Researcher: The target is a nucleotidyltransferase from Cyanophyceae, possibly a single domain of it.

Target sequence: MAKTIAQLTPAERLQFDPTRNLGQSLAPQRWESAWSRLPELKKLLQDEFGATRVVVFGSLAAKETFTCWSDIDLAVWGIVPERFYAAVAVLNDQSPDIKVDLVDAERCRSLVLRQVIEDEGVEL

Starting nanobody, numbered sequentially like the target: QVQLQESGGGLVQPGGSLRLSCAASGDISGFIFMGWYRQSPGKQRELVATIFGNGGTDHVYSVKGRFTISRENAKNAWYLQMNSLKPEDTGVYYCHAFSLDLGFSWGQGTQVTVSS

Backbone model:
Amino acid sequence: MAKTIAQLTPAERLQFDPTRNLGQSLAPQRWESAWSRLPELKKLLQDEFGATRVVVFGSLAAKETFTCWSDIDLAVWGIVPERFYAAVAVLNDQSPDIKVDLVDAERCRSLVLRQVIEDEGVEL
Amino acid sequence: QVQLQESGGGLVQPGGSLRLSCAASGDISGFIFMGWYRQSPGKQRELVATIFGNGGTDHVYSVKGRFTISRENAKNAWYLQMNSLKPEDTGVYYCHAFSLDLGFSWGQGTQVTVSS
């Protein structure tokens, strides 16, 4: 059975620190794969769910480097609330190897998250 | 389809400088981002620097303060100014760009060798 984080020694925990040696844990092919699928994901959001605006943020778009633990972070406008979780499911079906975190930008209450999207987001 | 061509590579001593250029065959104003990768012998390729359409830049930690990415939309080109070069910077440097319509475009690479 795999150990949990709580069961690791200090040295073992340093080995699992996602910021440790970022240049050695970077996943440039994964980063390329994530970007390459964004046109298709945007198209799905627009055509099937009525999205009017899609913004990528987080490590894929920000100053931080994309790692093997990074997700695709998307903010979306224009999806009716009743269909939002269906959109999440469809995007993740199209991106099985890289999780998609979809944020409903019209209903997001986090000021920090709104700031990240506005300051660091890349419009699709 | 856009073709990318690198220039400016070569042999340089440690501490020296080089300026890489990437020339695009078409208009780059619609690119989401453009930038540079490098691949050293026996290693996977590494993203070195990226410039986004809004002018924002990102550099891998090992080159911060030494390398600067810039662009000239009027010339359909972007650049990597490399200062304080070290032997570990040796590798083939590729320019690349991304747009929603075209996906990724890649250059053929230019060799940078830092050696005494």

Modeller: All structures and binding effects here are computed, so however plausible they seem, none is a measurement.

Researcher: What does Phe52Ile do, in the nanobody's CDR2?

Modeller: It underperforms badly in silico. Phe52 rests against the target's Val122, whereas the isoleucine version cannot be placed reliably on the target. Isoleucine is also hydrophobic, so the ring's reach or flat shape may be what matters.

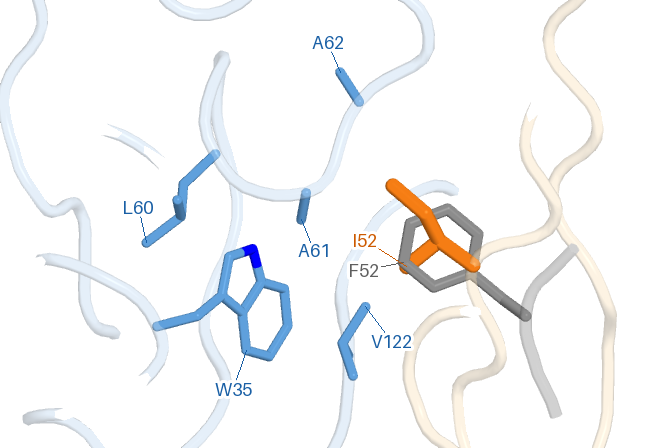
Phe52Ile near the target's Trp35, Ala61 and Val122, with the old side chain gray, the new one orange and target residues blue. Throughout, dashed lines are the polar contacts of just the one model drawn; the text goes by what most predictions agree on, which may be fewer bonds.

Researcher: And Phe98Thr, in CDR3?

Modeller: Predicted binding is sharply reduced. Phe98 lies against Trp35 and Pro39 on a target helix, and with threonine no dependable binding arrangement emerges. A small polar side chain probably cannot cover those nonpolar rings.

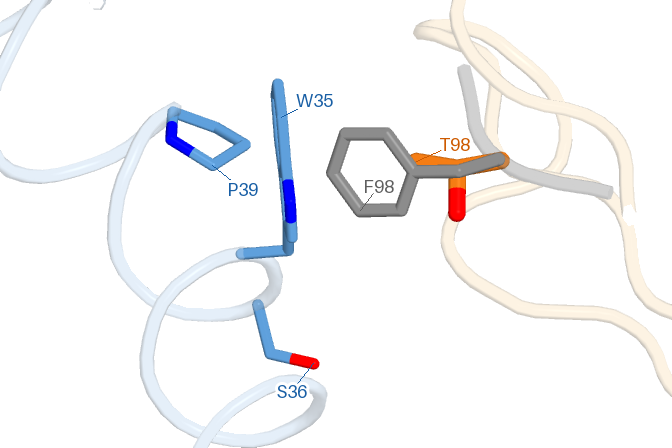
Phe98Thr, laid onto the parent's pose, with target Trp35, Ser36 and Pro39.

Researcher: What about Phe52Val?

Modeller: Predicted affinity decreases steeply. The ring that met the target's Val122 is gone, and the nanobody's position becomes uncertain. Like isoleucine, valine is short and branches near the backbone, making it a doubtful substitute for a ring.

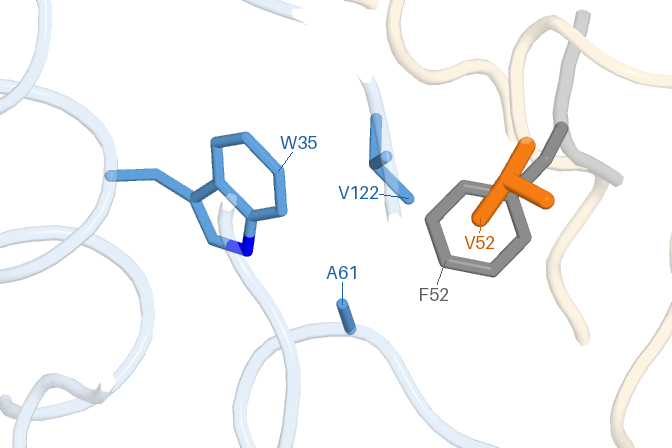
Phe52Val, laid onto the parent's pose, with target Trp35, Ala61 and Val122.

Researcher: How does Asp58Pro/Phe98Leu fare?

Modeller: The modelled interface deteriorates severely, leaving no trustworthy pose. Asp58, in CDR2, only grazes the target's Ala62, Lys63 and Glu64, while Phe98 sits on Trp35 and Pro39. Losing the ring is the likelier cause, but the swaps come together.

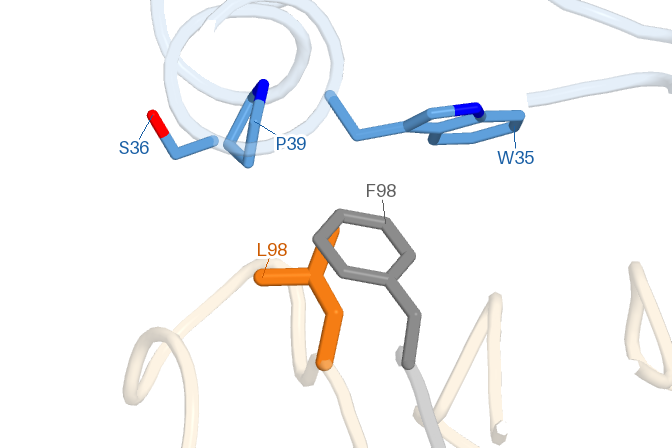
Phe98Leu beside target Trp35, Ser36 and Pro39.

Researcher: What happens with Phe33Leu, in CDR1?

Modeller: This candidate outperforms the starting design in silico and becomes the parent sequence. Leucine touches the target's Trp31 and Trp35, just as phenylalanine does. The pose shifts, and the nanobody's Asn54 gains a hydrogen bond to the backbone of target Gly121, while framework Tyr37 loses its packing against target Glu32. The smaller side chain may let the nanobody settle more comfortably around the tryptophans.

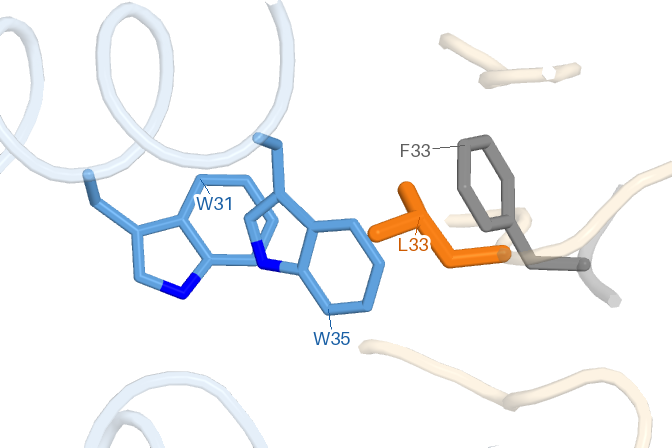
Phe33Leu beside target Trp31 and Trp35.

Researcher: And Phe104Gln, in CDR3?

Modeller: Predicted binding is greatly reduced. Phe104 covers the target's Trp31, Glu32 and Trp35. With glutamine the nanobody docks differently, and residue 104 instead touches target Val122 and hydrogen-bonds to the Gly121 backbone. That bond apparently cannot make up for losing a ring against the tryptophans.

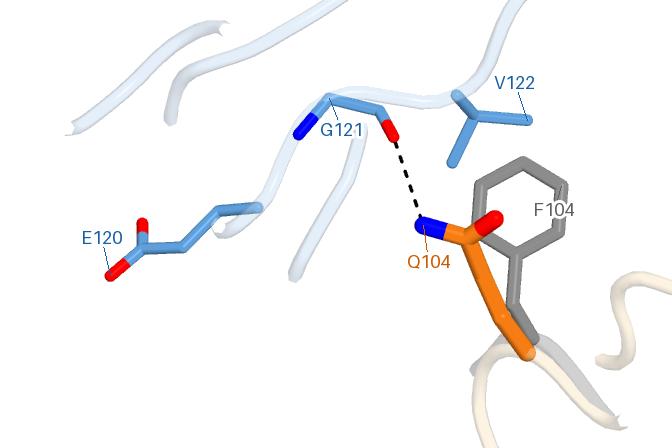
Phe104Gln, with the parent laid onto the new pose, near target Glu120, Gly121 and Val122.

Researcher: What comes of Asp58Leu/Phe98Tyr?

Modeller: It underperforms by a wide margin in silico, with no reliable placement. In the parent sequence, Asp58 touches target Lys63, and Phe98 meets Trp35, Ser36 and Pro39. Tyrosine keeps the ring, but its hydroxyl might be crowded or buried without a partner. The effect of Leu58 cannot be separated out.

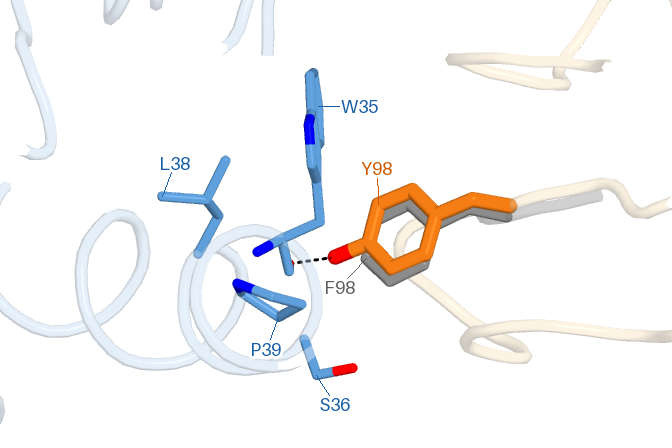
Phe98Tyr among target Trp35, Ser36, Leu38 and Pro39.

Researcher: What does Gly56Asn do, in CDR2?

Modeller: Predicted affinity increases, and the swap is carried forward. Glycine has no lasting target contact, whereas Asn56 hydrogen-bonds to the backbone of target Asp119. In the framework, Tyr37 again leans on target Glu32, and Leu47 picks up Pro28 and Lys63. An amide suits exposed backbone, though the gain may owe as much to those other contacts.

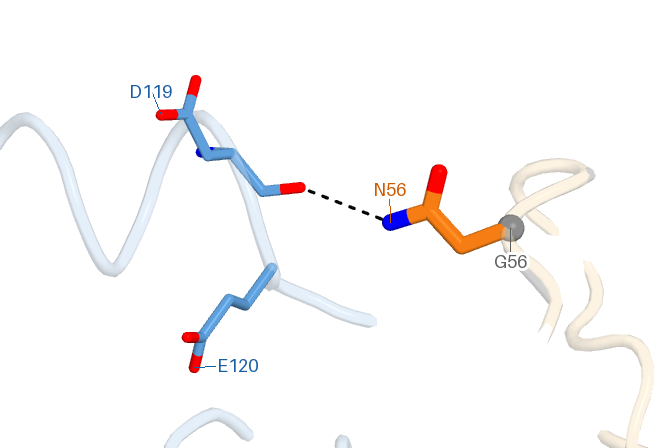
Gly56Asn, with the parent laid onto the new pose, near target Asp119 and Glu120.

Researcher: And Gly53Asn/Asp58Tyr, both in CDR2?

Modeller: The modelled interface improves, making this the parent sequence. Asn53 brushes target Val122, where glycine has no steady contact. Asp58 touches Ala62 and hydrogen-bonds to the backbone of Lys63 and Glu64, but sits near Glu64's like charge; tyrosine keeps only the Ala62 contact. As the pose shifts, the nanobody's Phe52 gains Ala62, its Leu47 leaves Lys63, and its Lys64 loses a salt bridge to target Glu64. Relief of charge repulsion could explain the gain, but neither swap can be credited alone.

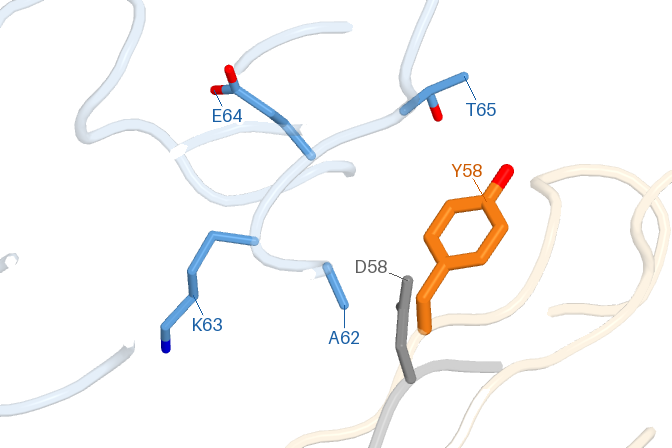
Asp58Tyr beside target Ala62, Lys63, Glu64 and Thr65.

Researcher: How about Tyr58Ile?

Modeller: Predicted binding is essentially unchanged, so tyrosine stays. Isoleucine reaches target Lys63 and Glu64 as well as Ala62. In a shifted pose, the nanobody's Leu47 touches Lys63, Thr50 hydrogen-bonds to it, and the Lys64 salt bridge returns, while Phe52 loses Ala62. A longer list of contacts need not mean a better prediction.

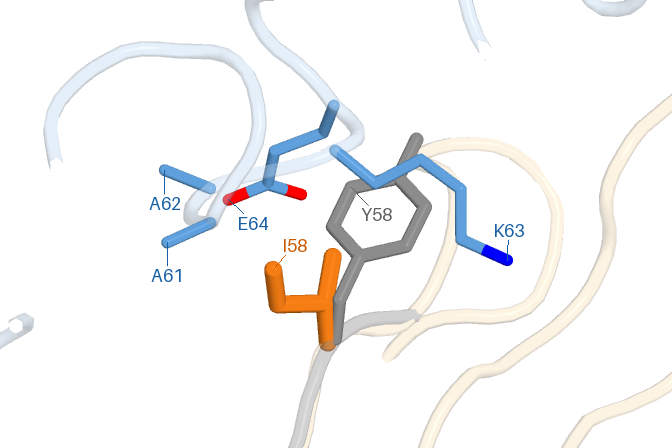
Tyr58Ile, with the parent laid onto the new pose, near target Ala62, Lys63 and Glu64.

Researcher: What does Phe104Lys do?

Modeller: Predicted affinity decreases drastically, and no convincing complex forms. Lysine might in principle pair with target Glu32, but Phe104 also lies against Trp31 and Trp35. Taken with the glutamine result, this suggests the site needs a broad nonpolar surface.

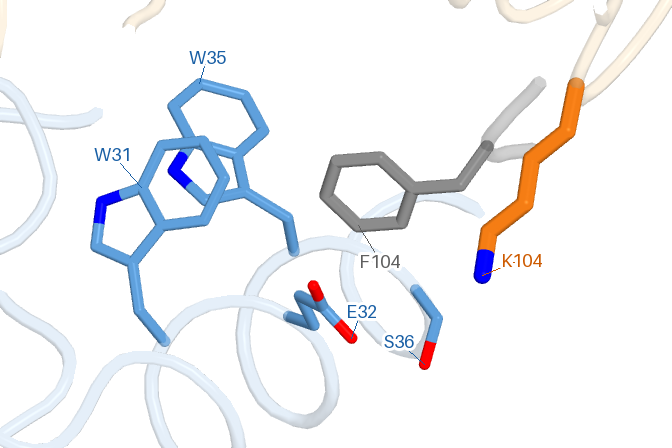
Phe104Lys beside target Trp31, Glu32, Trp35 and Ser36.

Researcher: And Leu100Thr, in CDR3?

Modeller: Predicted binding is reduced. Leucine spans the target's Pro39 and its terminal Leu124, while threonine keeps only Pro39. The shorter, more polar side chain seems unable to bridge the two.

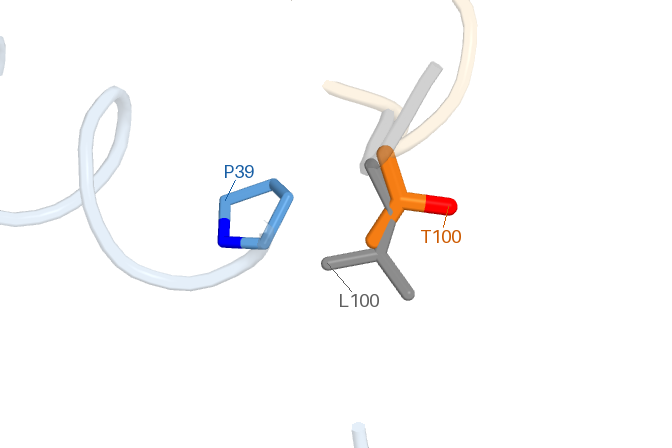
Leu100Thr, with the parent laid onto the new pose, beside target Pro39.

Researcher: What happens with Tyr58Ala/Phe98Asn?

Modeller: The modelled interface deteriorates heavily, and the docking becomes uncertain. The pair removes one ring from target Ala62 and another from Trp35, Ser36 and Pro39. Asparagine at 98 is the stronger suspect, given how threonine fares there, though alanine may contribute.

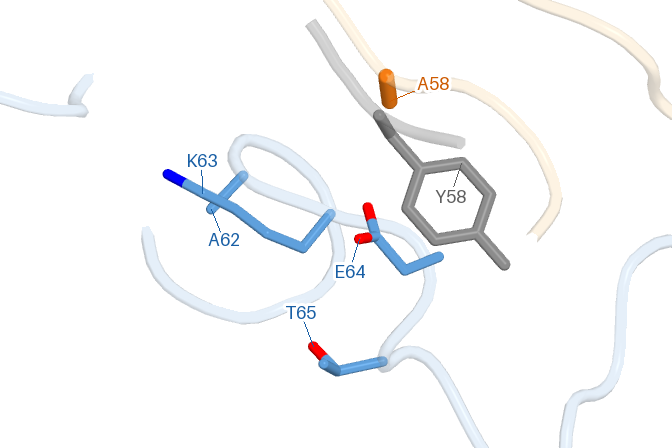
Tyr58Ala beside target Ala62, Lys63, Glu64 and Thr65.

Researcher: What about Tyr58Met?

Modeller: It is level with the parent sequence in silico and is not adopted. Methionine keeps target Ala62 and adds Lys63, while a shift in pose takes the nanobody's Phe52 off Ala62. Position 58 does not appear to need an aromatic ring.

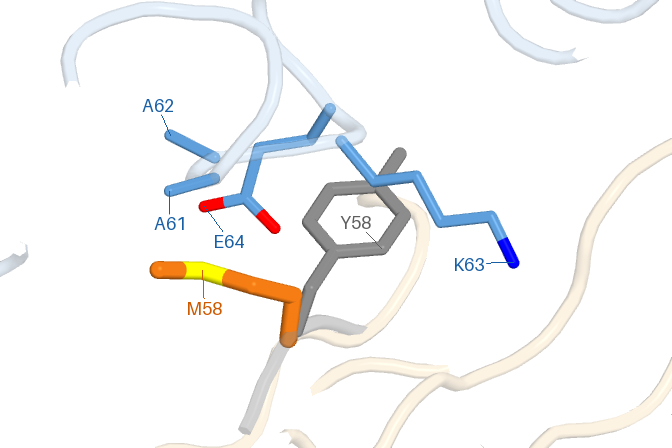
Tyr58Met, with the parent laid onto the new pose, near target Ala62, Lys63 and Glu64.

Researcher: How does Asn54His/Phe98Ile fare?

Modeller: Predicted binding is far weaker, with no dependable pose. In the parent sequence, CDR2's Asn54 hydrogen-bonds to the backbone of target Glu120 and Gly121, and Phe98 covers Trp35, Ser36 and Pro39. Histidine may not match the amide's geometry, nor isoleucine the ring's flat face. Either could account for the drop.

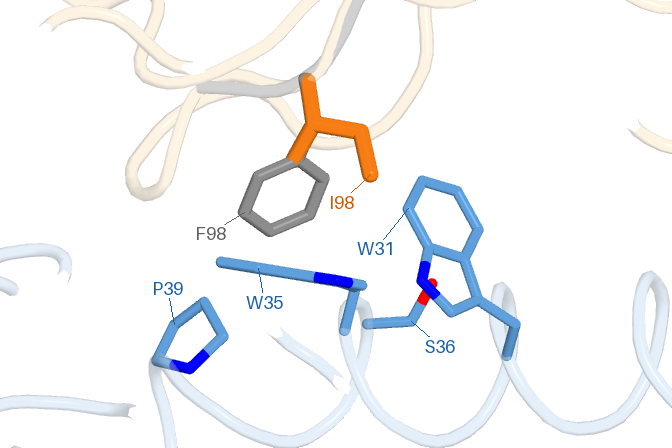
Phe98Ile, laid onto the parent's pose, with target Trp35, Ser36 and Pro39.

Researcher: And Tyr58Pro?

Modeller: Predicted affinity stays about the same, and the parent sequence stands. Proline touches target Ala62 as tyrosine does, though the pose shifts and Phe52 loses that contact. Its tolerance here points further toward Phe98Leu as the trouble in Asp58Pro/Phe98Leu, although the background differs.

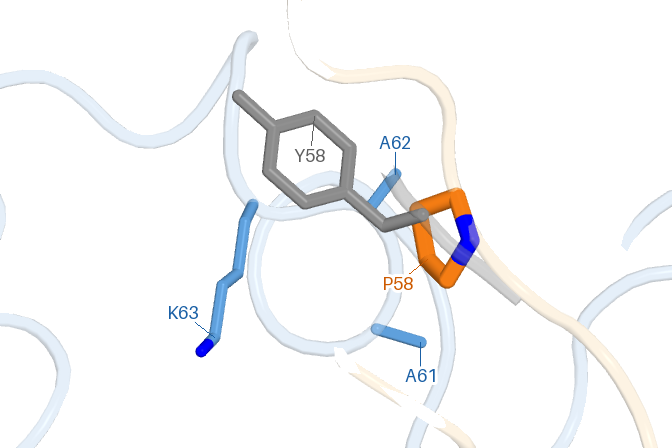
Tyr58Pro, with the parent laid onto the new pose, near target Ala61, Ala62 and Lys63.

Researcher: What does Ser99Thr do, in CDR3?

Modeller: The modelled interface is no better or worse to speak of, so serine remains. Neither side chain has a persistent target contact, which probably leaves the extra methyl group little to affect.

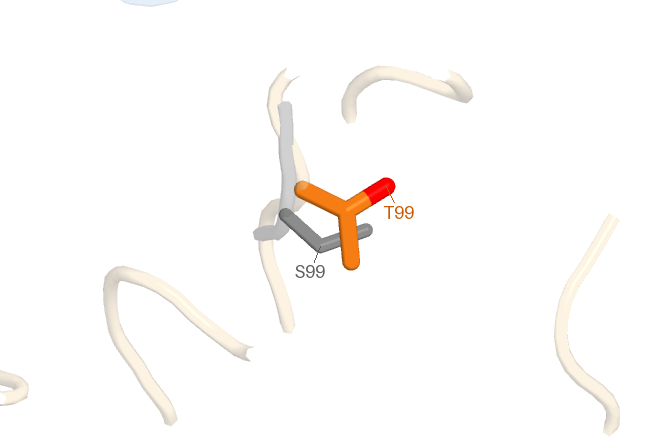
Ser99Thr, with no target residue close enough to draw.

Researcher: And Thr50Ser/Phe52Thr, in CDR2?

Modeller: This candidate underperforms markedly in silico. Thr50 rests on target Trp31, which serine only skims. Phe52 reaches Trp35, Ala61, Ala62 and Val122, while threonine retains just Val122. The pose shifts and the nanobody's Asn56 gains a hydrogen bond to the backbone of target Glu120, evidently too little compensation. The result fits the other swaps at 52, though Ser50 may share the blame.

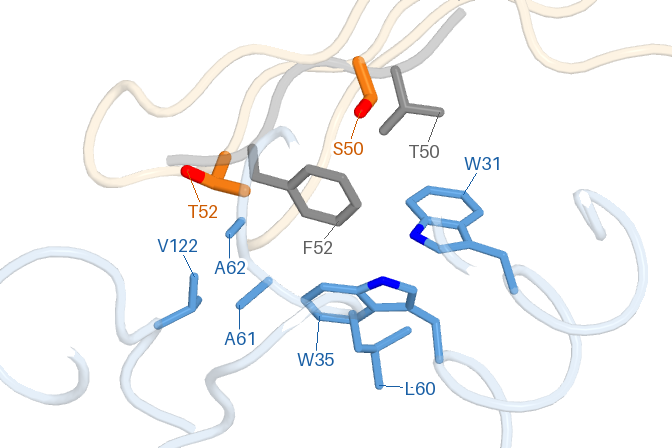
Thr50Ser/Phe52Thr near target Trp31, Trp35, Ala61, Ala62 and Val122.

Researcher: Which design comes out best overall?

Modeller: The one carrying Phe33Leu/Gly53Asn/Gly56Asn/Asp58Tyr. It far outperforms the starting design in silico, and its interface is predicted with confidence.

Its sequence is: QVQLQESGGGLVQPGGSLRLSCAASGDISGFILMGWYRQSPGKQRELVATIFNNGNTYHVYSVKGRFTISRENAKNAWYLQMNSLKPEDTGVYYCHAFSLDLGFSWGQGTQVTVSS

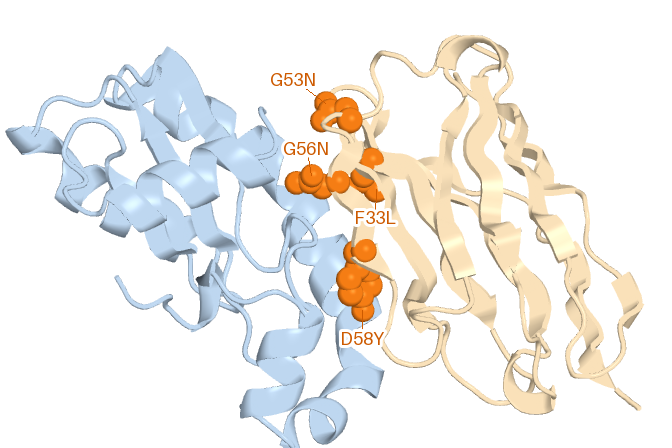
The final complex, with the target pale blue, the nanobody pale orange and side chains that differ from the start as orange spheres.

Researcher: What does this target want from a binder?

Modeller: The predictions favor nonpolar cover over the target helix bearing Trp31, Trp35 and Pro39. The nanobody's Phe98 and Phe104 supply it, and Phe52 links Trp35 to the target loops at Ala61, Ala62 and Val122. Position 33 does better with leucine than phenylalanine, and Leu100 offers the reach to join Pro39 and Leu124. Ile32, Leu47, Thr50 and His96 also meet the tryptophans, though none is varied alone.

Around that core, the models place polar partners. Framework Arg45 forms a salt bridge with target Glu32 and Tyr37 hydrogen-bonds to it, with Trp106 alongside, while Asn54 bonds to the backbone of target Glu120 and Gly121. Asparagine is favored over glycine at 56, although its bond to Asp119 is not among the final design's main contacts. Position 58 accepts tyrosine, isoleucine, methionine or proline about equally, and is probably best left without a negative charge near target Glu64.

The predictions argue against short branched side chains at 52, polar or charged ones at 104, and threonine at 100. They also favor keeping Phe98, since every candidate that replaces it fares far worse, though only threonine is tried there on its own.